User: A phenylalanine on a strand, flanked by a lysine and a leucine, marks the site on my target, an autophagy-related protein from pineapple (Ananas comosus). How does my 71-residue minibinder sit on it?

Target: MRQMLPFKEEFTFEERLQESKDILAKYPDRVPVVVERFSRTDLPEMEKRKFLVPCDMTVGQFIHILRSRLHLPSGKALFIFIQDTLPQTASIMDSMYQQYKDEDGFLYMCYSSEKTFG

Starting binder: NQKKKFLKLIKKYLKKAKKASSEDRKDFEEFIKEILKEVKKYPDDEELYSKYIRYIEAFYEIVFDDDELKQ

Backbone model:
């Protein structure tokens, strides 16, 4: 069994807020992102959940990089969700961050092999 | 000059990628090939080279676990 605790359950709000503030101060051209596996997907879990993503990168390009991290074969589906919605792949990561960032300063994303997860 | 910086970065990271698994190295090489196709369309665009410097760094950090974040 390889289930990790959700990032928000593993770390206190104060820890997460301080870290995101430190990241933003040190890396002004990046957005801090937490990417977690949807519990009912057949995709592998990643040990690494925190990512620094260039502000001007598209969601689609970030997904492409995540496919490489996950070692997914070219036909395997990968969908990224922000707050239970599928962002458009042309969307800019900084725009998604400003619109959807959590109160702790991280943008939370969830991945699955299927489009709908109620 | 961002073009010179871009070319040096590619040489550096391709050398470092030789220590990675063959799968990760091949993925990185394909990523670099796609970037090179794009910069050839606009060889004097300094901002494009700056963008792809950031993209190459991000790919390397994300795929090869080479960032300063504690997990």
């Amino acid at each position: 069994m390889r289930q990790m605790l959700p990032f928000k359950e593993e770390f206190t709000f104060e820890e997460r807020l301080q870290e995101s503030k430190d990241i933003l101060a040190k890396y002004p051209d990046r957005v801090p992102v937490v990417v977690e596996r949807f519990s009912r997907t057949d995709l592998p879990e990643m040990e690494k959940r925190k990512f620094l993503v260039p502000c001007d990168m598209t969601v689609g390009q970030f997904i492409h990089i995540l496919r490489s991290r996950l070692h997914l074969p070219s036909g395997k589906a990968l969908f990224i969700f922000i707050q239970d919605t599928l962002p458009q792949t042309a969307s800019i990561m900084d725009s998604m961050y400003q619109q959807y960032k959590d109160e702790d300063g991280f943008l939370y994303m969830c991945y699955s092999s299927e489009k709908t997860f109620g | 000059n961002q073009k010179k910086k871009f070319l040096k970065l590619i040489k550096k990271y391709l050398k470092k990628a030789k220590k990675a698994s063959s799968e990760d190295r091949k993925d990185f090489e394909e990523f670099i090939k796609e970037i090179l196709k794009e910069v050839k369309k606009y060889p004097d665009d300094e901002e494009l080279y700056s963008k792809y410097i950031r993209y190459i760094e991000a790919f390397y950090e994300i795929v090869f676990d080479d960032d300063e974040l504690k997990q």

Advisor: The binder's I62, on helix 3, and L69, in its tail loop, both rest on that phenylalanine, F51. Helix 3 also covers target P54 and I65, while helix 2 meets target H64, S68 and H71. Nothing here comes from an assay: all structures and effects on binding are a model's predictions. Each mutant is compared with the parent sequence, the best design so far.

User: What does D24->Q/L69->Y do to the binder?

Advisor: It ranks about level with the parent sequence. Q24 keeps the hydrogen bond to target H71 and adds one to the backbone of target S68. But where L69 lies against target I23, K50, F51 and L52, Y69 only grazes target E47, so gain and loss may cancel.

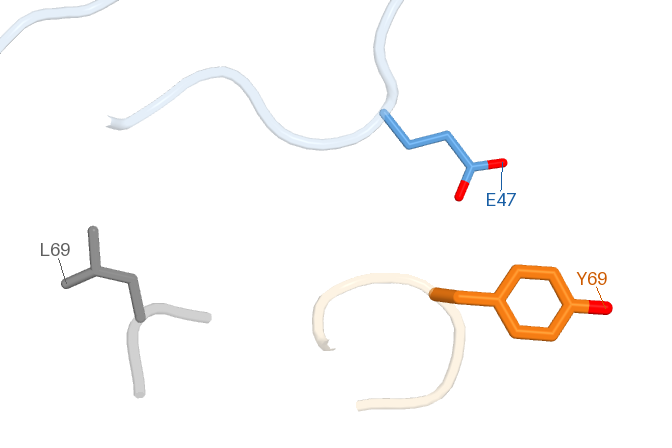
L69->Y near target E47, with the old binder laid onto the new pose; the old side chain is gray, the new one orange and target residues blue. Only one of the repeated predictions is pictured each time, with dashes for its possible hydrogen bonds; only those that persist from model to model count as bonds in the text.

User: And Y52->H/L69->Y?

Advisor: This mutant underperforms in silico. Binder position 52, on helix 3, has no lasting contact either way, and Y69 keeps the leucine's partners. Elsewhere, binder E57 loses its salt bridge to target R30 while binder D66 gains one to target R69. The contacts offer no clear cause.

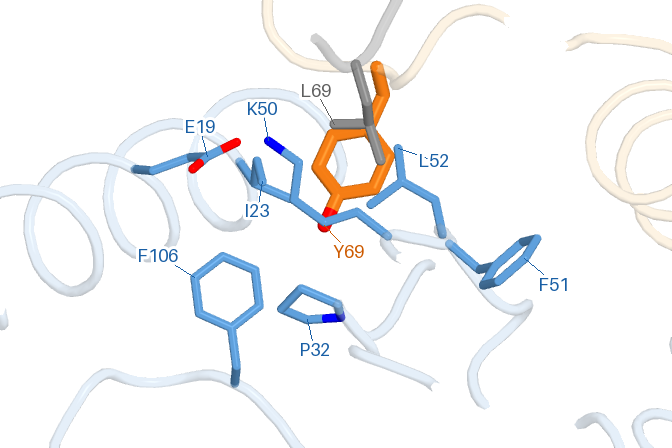
L69->Y among target I23, K50, F51 and L52.

User: What about E34->K/L69->Y?

Advisor: The ranking hardly moves. On helix 2, K34 brushes target H64, where the glutamate has no regular partner. Of the leucine's contacts, Y69 retains only target K50.

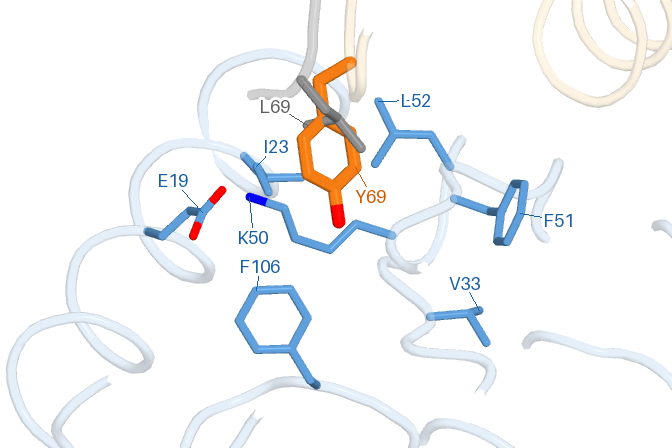
L69->Y with target E19, I23, K50, F51 and L52.

User: How does E61->Q/L69->Y fare?

Advisor: It scores below the parent sequence. Binder Q61, on helix 3, trades a salt bridge with target R30 for hydrogen bonds involving target K48 and L52. Y69 shifts toward target Y27, and binder E68 lets go of target K26 and Y27. The lost charge pairs may be the cost.

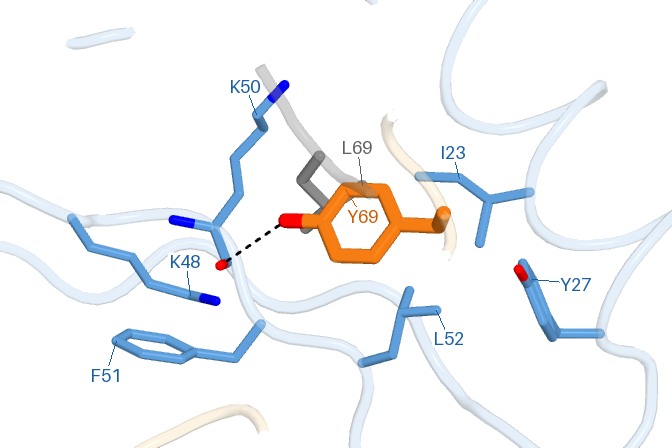
L69->Y near target I23, Y27 and L52, with the old binder overlaid on the new pose.

User: What happens with A58->W/I62->L?

Advisor: The modelled interface deteriorates sharply. A58 touches only target P54, whereas the bulky tryptophan also reaches target F62 and I65, former partners of binder I62. L62 keeps just target F51, and the binder shifts, with helix 2 losing contacts at target H64 and S68. Either mutation could be responsible.

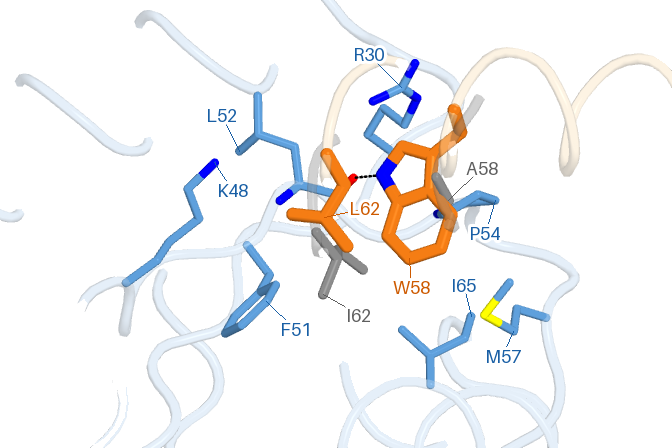
A58->W/I62->L beside target F51, P54, M57 and I65.

User: And E23->K/A58->E?

Advisor: By the model, it is far less likely to bind. In the parent sequence, E23 leans on target H71 and A58 on target P54, but the mutant cannot be placed reliably. Burying a charge at position 58 could be costly, though no new contacts are available to support that.

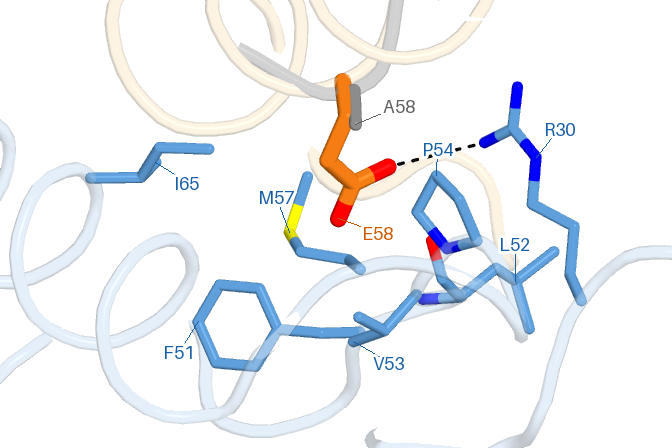
A58->E with target R30, P54, M57 and I65.

User: What about A58->W/I62->D?

Advisor: It scores about the same as the parent sequence. W58 again spreads around target P54 and the binder shifts. D62 stays on target F51 but leaves target F62, I65 and R69, instead forming a salt bridge with target K48 and a hydrogen bond to the backbone of target L52. Alongside W58, aspartate thus does much better than leucine, perhaps because it suits these polar partners.

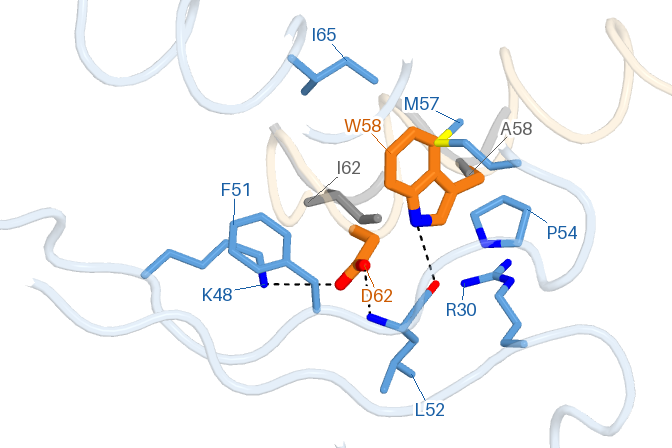
A58->W/I62->D near target K48, F51, L52 and P54, with the old binder overlaid on the new pose.

User: How does F31->I/I62->L/L69->V do?

Advisor: It ranks far worse, and no dependable bound arrangement emerges. The original residues cover target H64 and the greasy surface around target F51. All the replacements are hydrophobic too, which suggests that shape matters, although their effects cannot be separated.

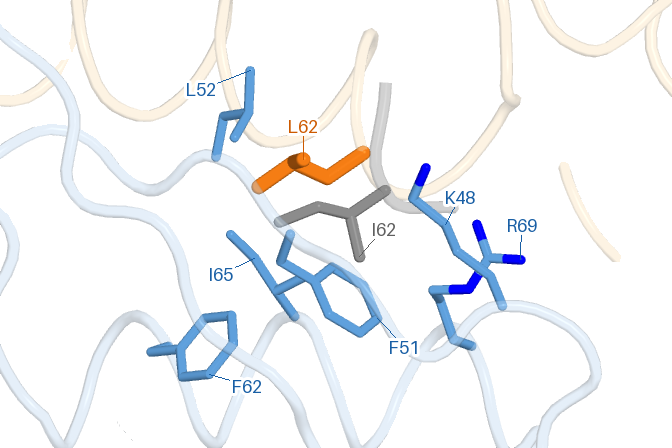
I62->L among target F51, F62, I65 and R69.

User: And D27->H/F31->N?

Advisor: The modelled interface deteriorates. On helix 2, H27 only skims target S68, which the aspartate rests against, and N31 hydrogen-bonds to target H64 in place of the ring's packing. A small polar group may not make up for the lost surface contact.

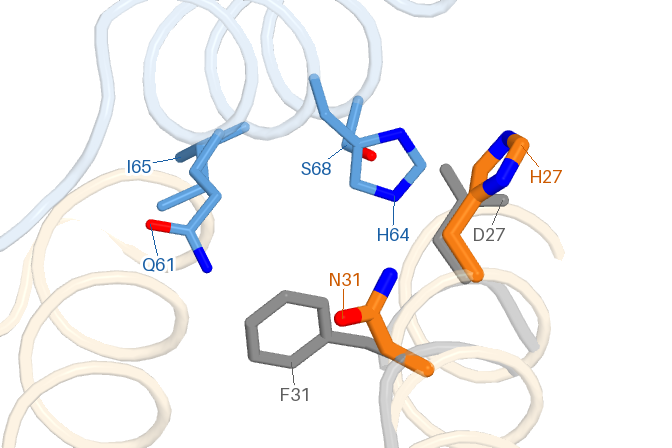
D27->H/F31->N facing target Q61, H64, I65 and S68.

User: What does Y55->H/D67->N/L69->Y do?

Advisor: It roughly ties with the parent sequence. On helix 3, H55 stays against target M57, adds target P54, and hydrogen-bonds to target D56 and Q61, where the tyrosine bonds to the D56 backbone. In the tail, N67 loses the salt bridge to target K48 and Y69 touches only target K50, possibly offsetting any gain.

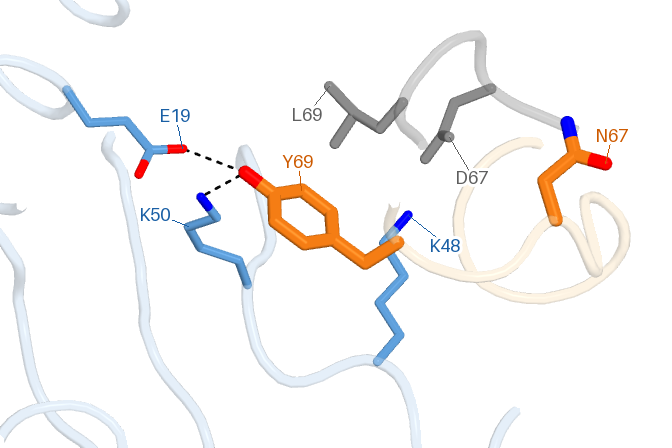
D67->N/L69->Y near target E19, K48 and K50, with the old binder overlaid on the new pose.

User: What about D24->Q/Y55->H/L69->Y?

Advisor: This mutant outperforms the parent sequence in silico and replaces it. Q24 reaches the backbone of target S68 as well as target H71, and H55 bonds to target D56 and Q61. Y69 keeps the packing on target I23, K50 and L52 while adding hydrogen bonds to target E19, Y27 and K50. Only H55 separates this from the neutral D24->Q/L69->Y, so histidine helps in this background, plausibly because its compact ring suits a polar edge.

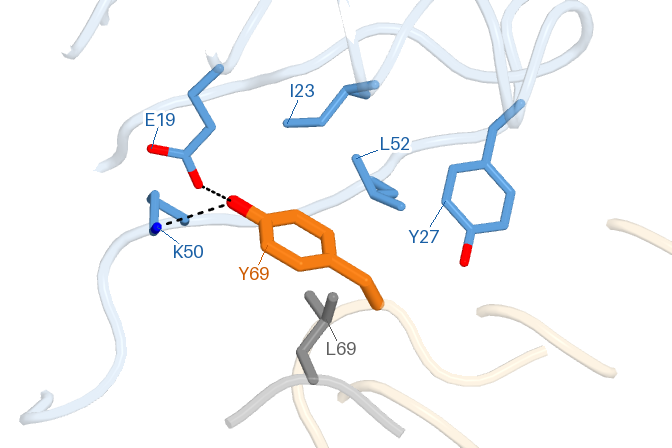
L69->Y among target E19, I23, Y27, K50 and L52, with the old binder overlaid on the new pose.

User: With those mutations carried forward, how does E61->Q/D67->N fare?

Advisor: The modelled interface holds steady. Binder Q61 turns the salt bridge with target R30 into a hydrogen bond, and position 67 only brushes target K48 before and after. Neither charge seems essential here.

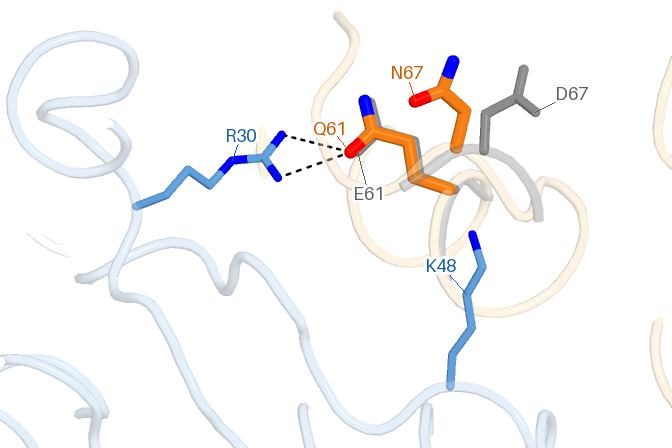
E61->Q/D67->N beside target R30 and K48.

User: And E68->Q/Y69->R/Q71->L?

Advisor: It ranks neither better nor worse. Q68 gives up a salt bridge with target K50 for a hydrogen bond to target R69. The binder's new arginine holds none of the tyrosine's contacts, while position 71 moves from target Y27 onto target K48 and K50. The tail may compensate by rearranging.

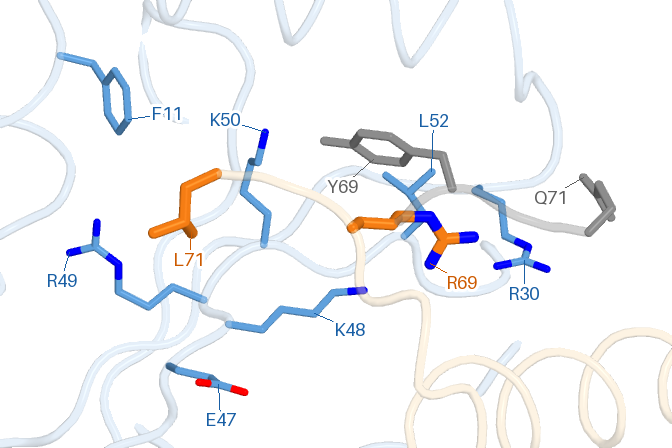
Y69->R/Q71->L near target K48, R49 and K50, with the old binder overlaid on the new pose.

User: What happens with E34->K/E68->F?

Advisor: It scores above the parent sequence, and both mutations are carried forward. E68 pairs with target K50 but sits near the like charge of target E19. F68 instead lies against target Y27 and L52, its backbone bonding to target K48, and binder Y69 gains target F51. K34 merely grazes target H64, so the aromatic packing looks the likelier cause, though no mutant isolates it.

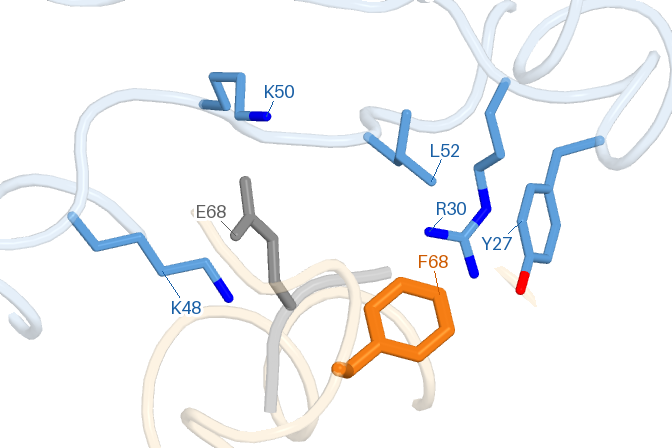
E68->F with target Y27, K48, K50 and L52.

User: How does A20->S/D27->S/K70->P do?

Advisor: There is little change in silico. S27 hydrogen-bonds to target H64 and S68, much as the aspartate does. In the loops, position 20 still has no settled contact and position 70 still just skims target K50.

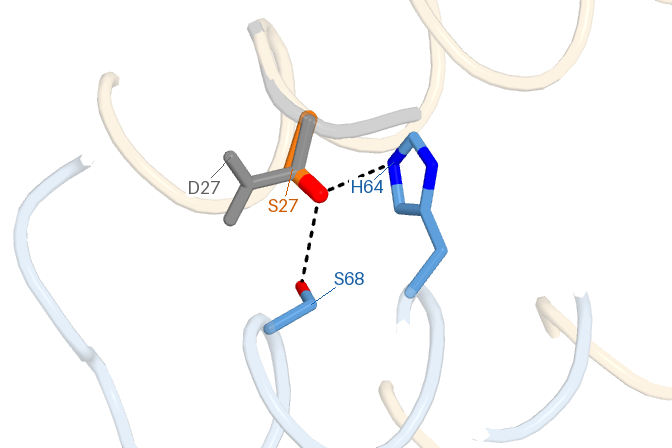
D27->S beside target H64 and S68.

User: What about I62->V/D65->W/F68->I?

Advisor: The model makes it much less likely to bind. V62 still touches target F51 and I65 but loses the backbone hydrogen bond to target R69. W65 drops a faint contact with target K48, I68 leaves target Y27 and L52, and binder Y69 loses target E19, I23 and L52. A loosened tail is a plausible explanation.

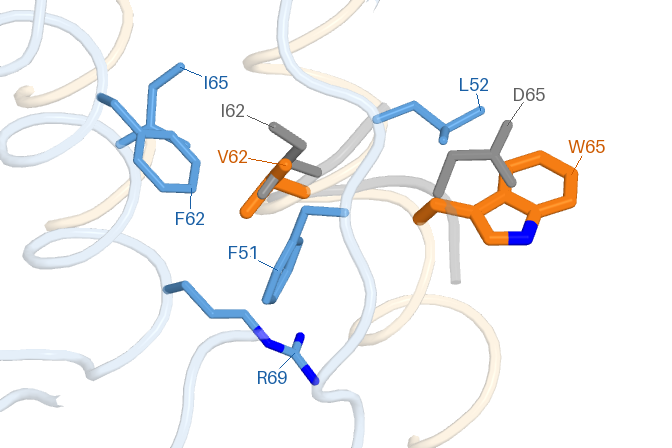
I62->V/D65->W near target F51, I65 and R69.

User: And Q24->I/D27->K/E30->G?

Advisor: It scores far below the parent sequence. I24 and K27 still touch target H71 and S68 respectively, but the hydrogen bonds to target H64, S68 and H71 disappear, with K27 bonding to the backbone of target L72 instead. G30 loses a light contact with target H64. The lost bonds may matter, as may glycine's tendency to destabilize helices.

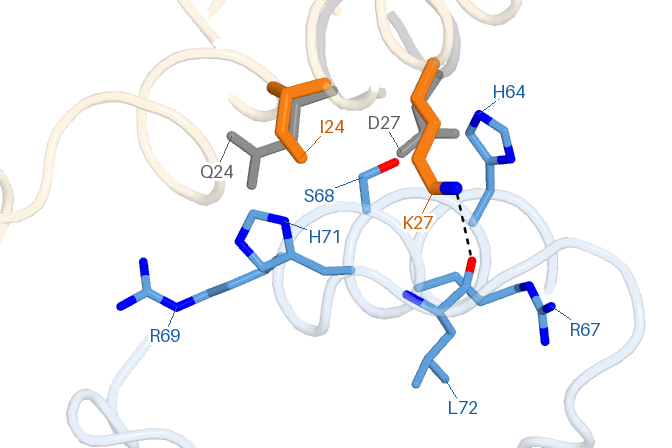
Q24->I/D27->K facing target H64, S68, H71 and L72.

User: Which design is best overall?

Advisor: The one carrying D24->Q/E34->K/Y55->H/E68->F/L69->Y. It ranks far better than the start, and its interface is confidently predicted.

Final binder: NQKKKFLKLIKKYLKKAKKASSEQRKDFEEFIKKILKEVKKYPDDEELYSKYIRHIEAFYEIVFDDDFYKQ

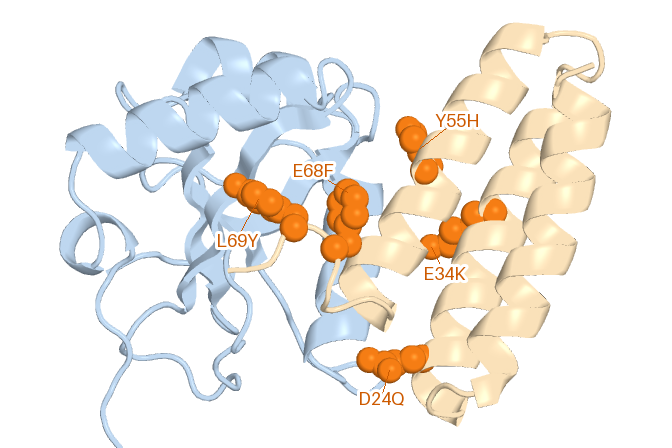
The whole final complex, with the target pale blue, the binder pale orange and side chains that differ from the start as orange spheres.

User: So what does this target want from a binder?

Advisor: The predictions favor a hydrophobic centre with hydrogen-bonding edges. On helix 3, binder A58, F59, I62 and V63 cover target P54, F51 and I65, with H55 bonding to target D56 and Q61, and an acid or amide at position 61 meeting target R30. On helix 2, they favor glutamine at 24, aspartate or serine at 27, and phenylalanine at 31, along target H64, S68 and H71. In the tail, they favor aromatic F68 and Y69 over target I23, Y27, F51 and L52, although Y69 brings no gain in several other combinations.

They disfavor combinations that put leucine or valine at binder position 62, replace F31, place glutamate at 58, strip the hydrogen bonds from helix 2 or swap F68 for isoleucine. Each of these comes with other mutations, so the warnings apply most firmly to the combinations.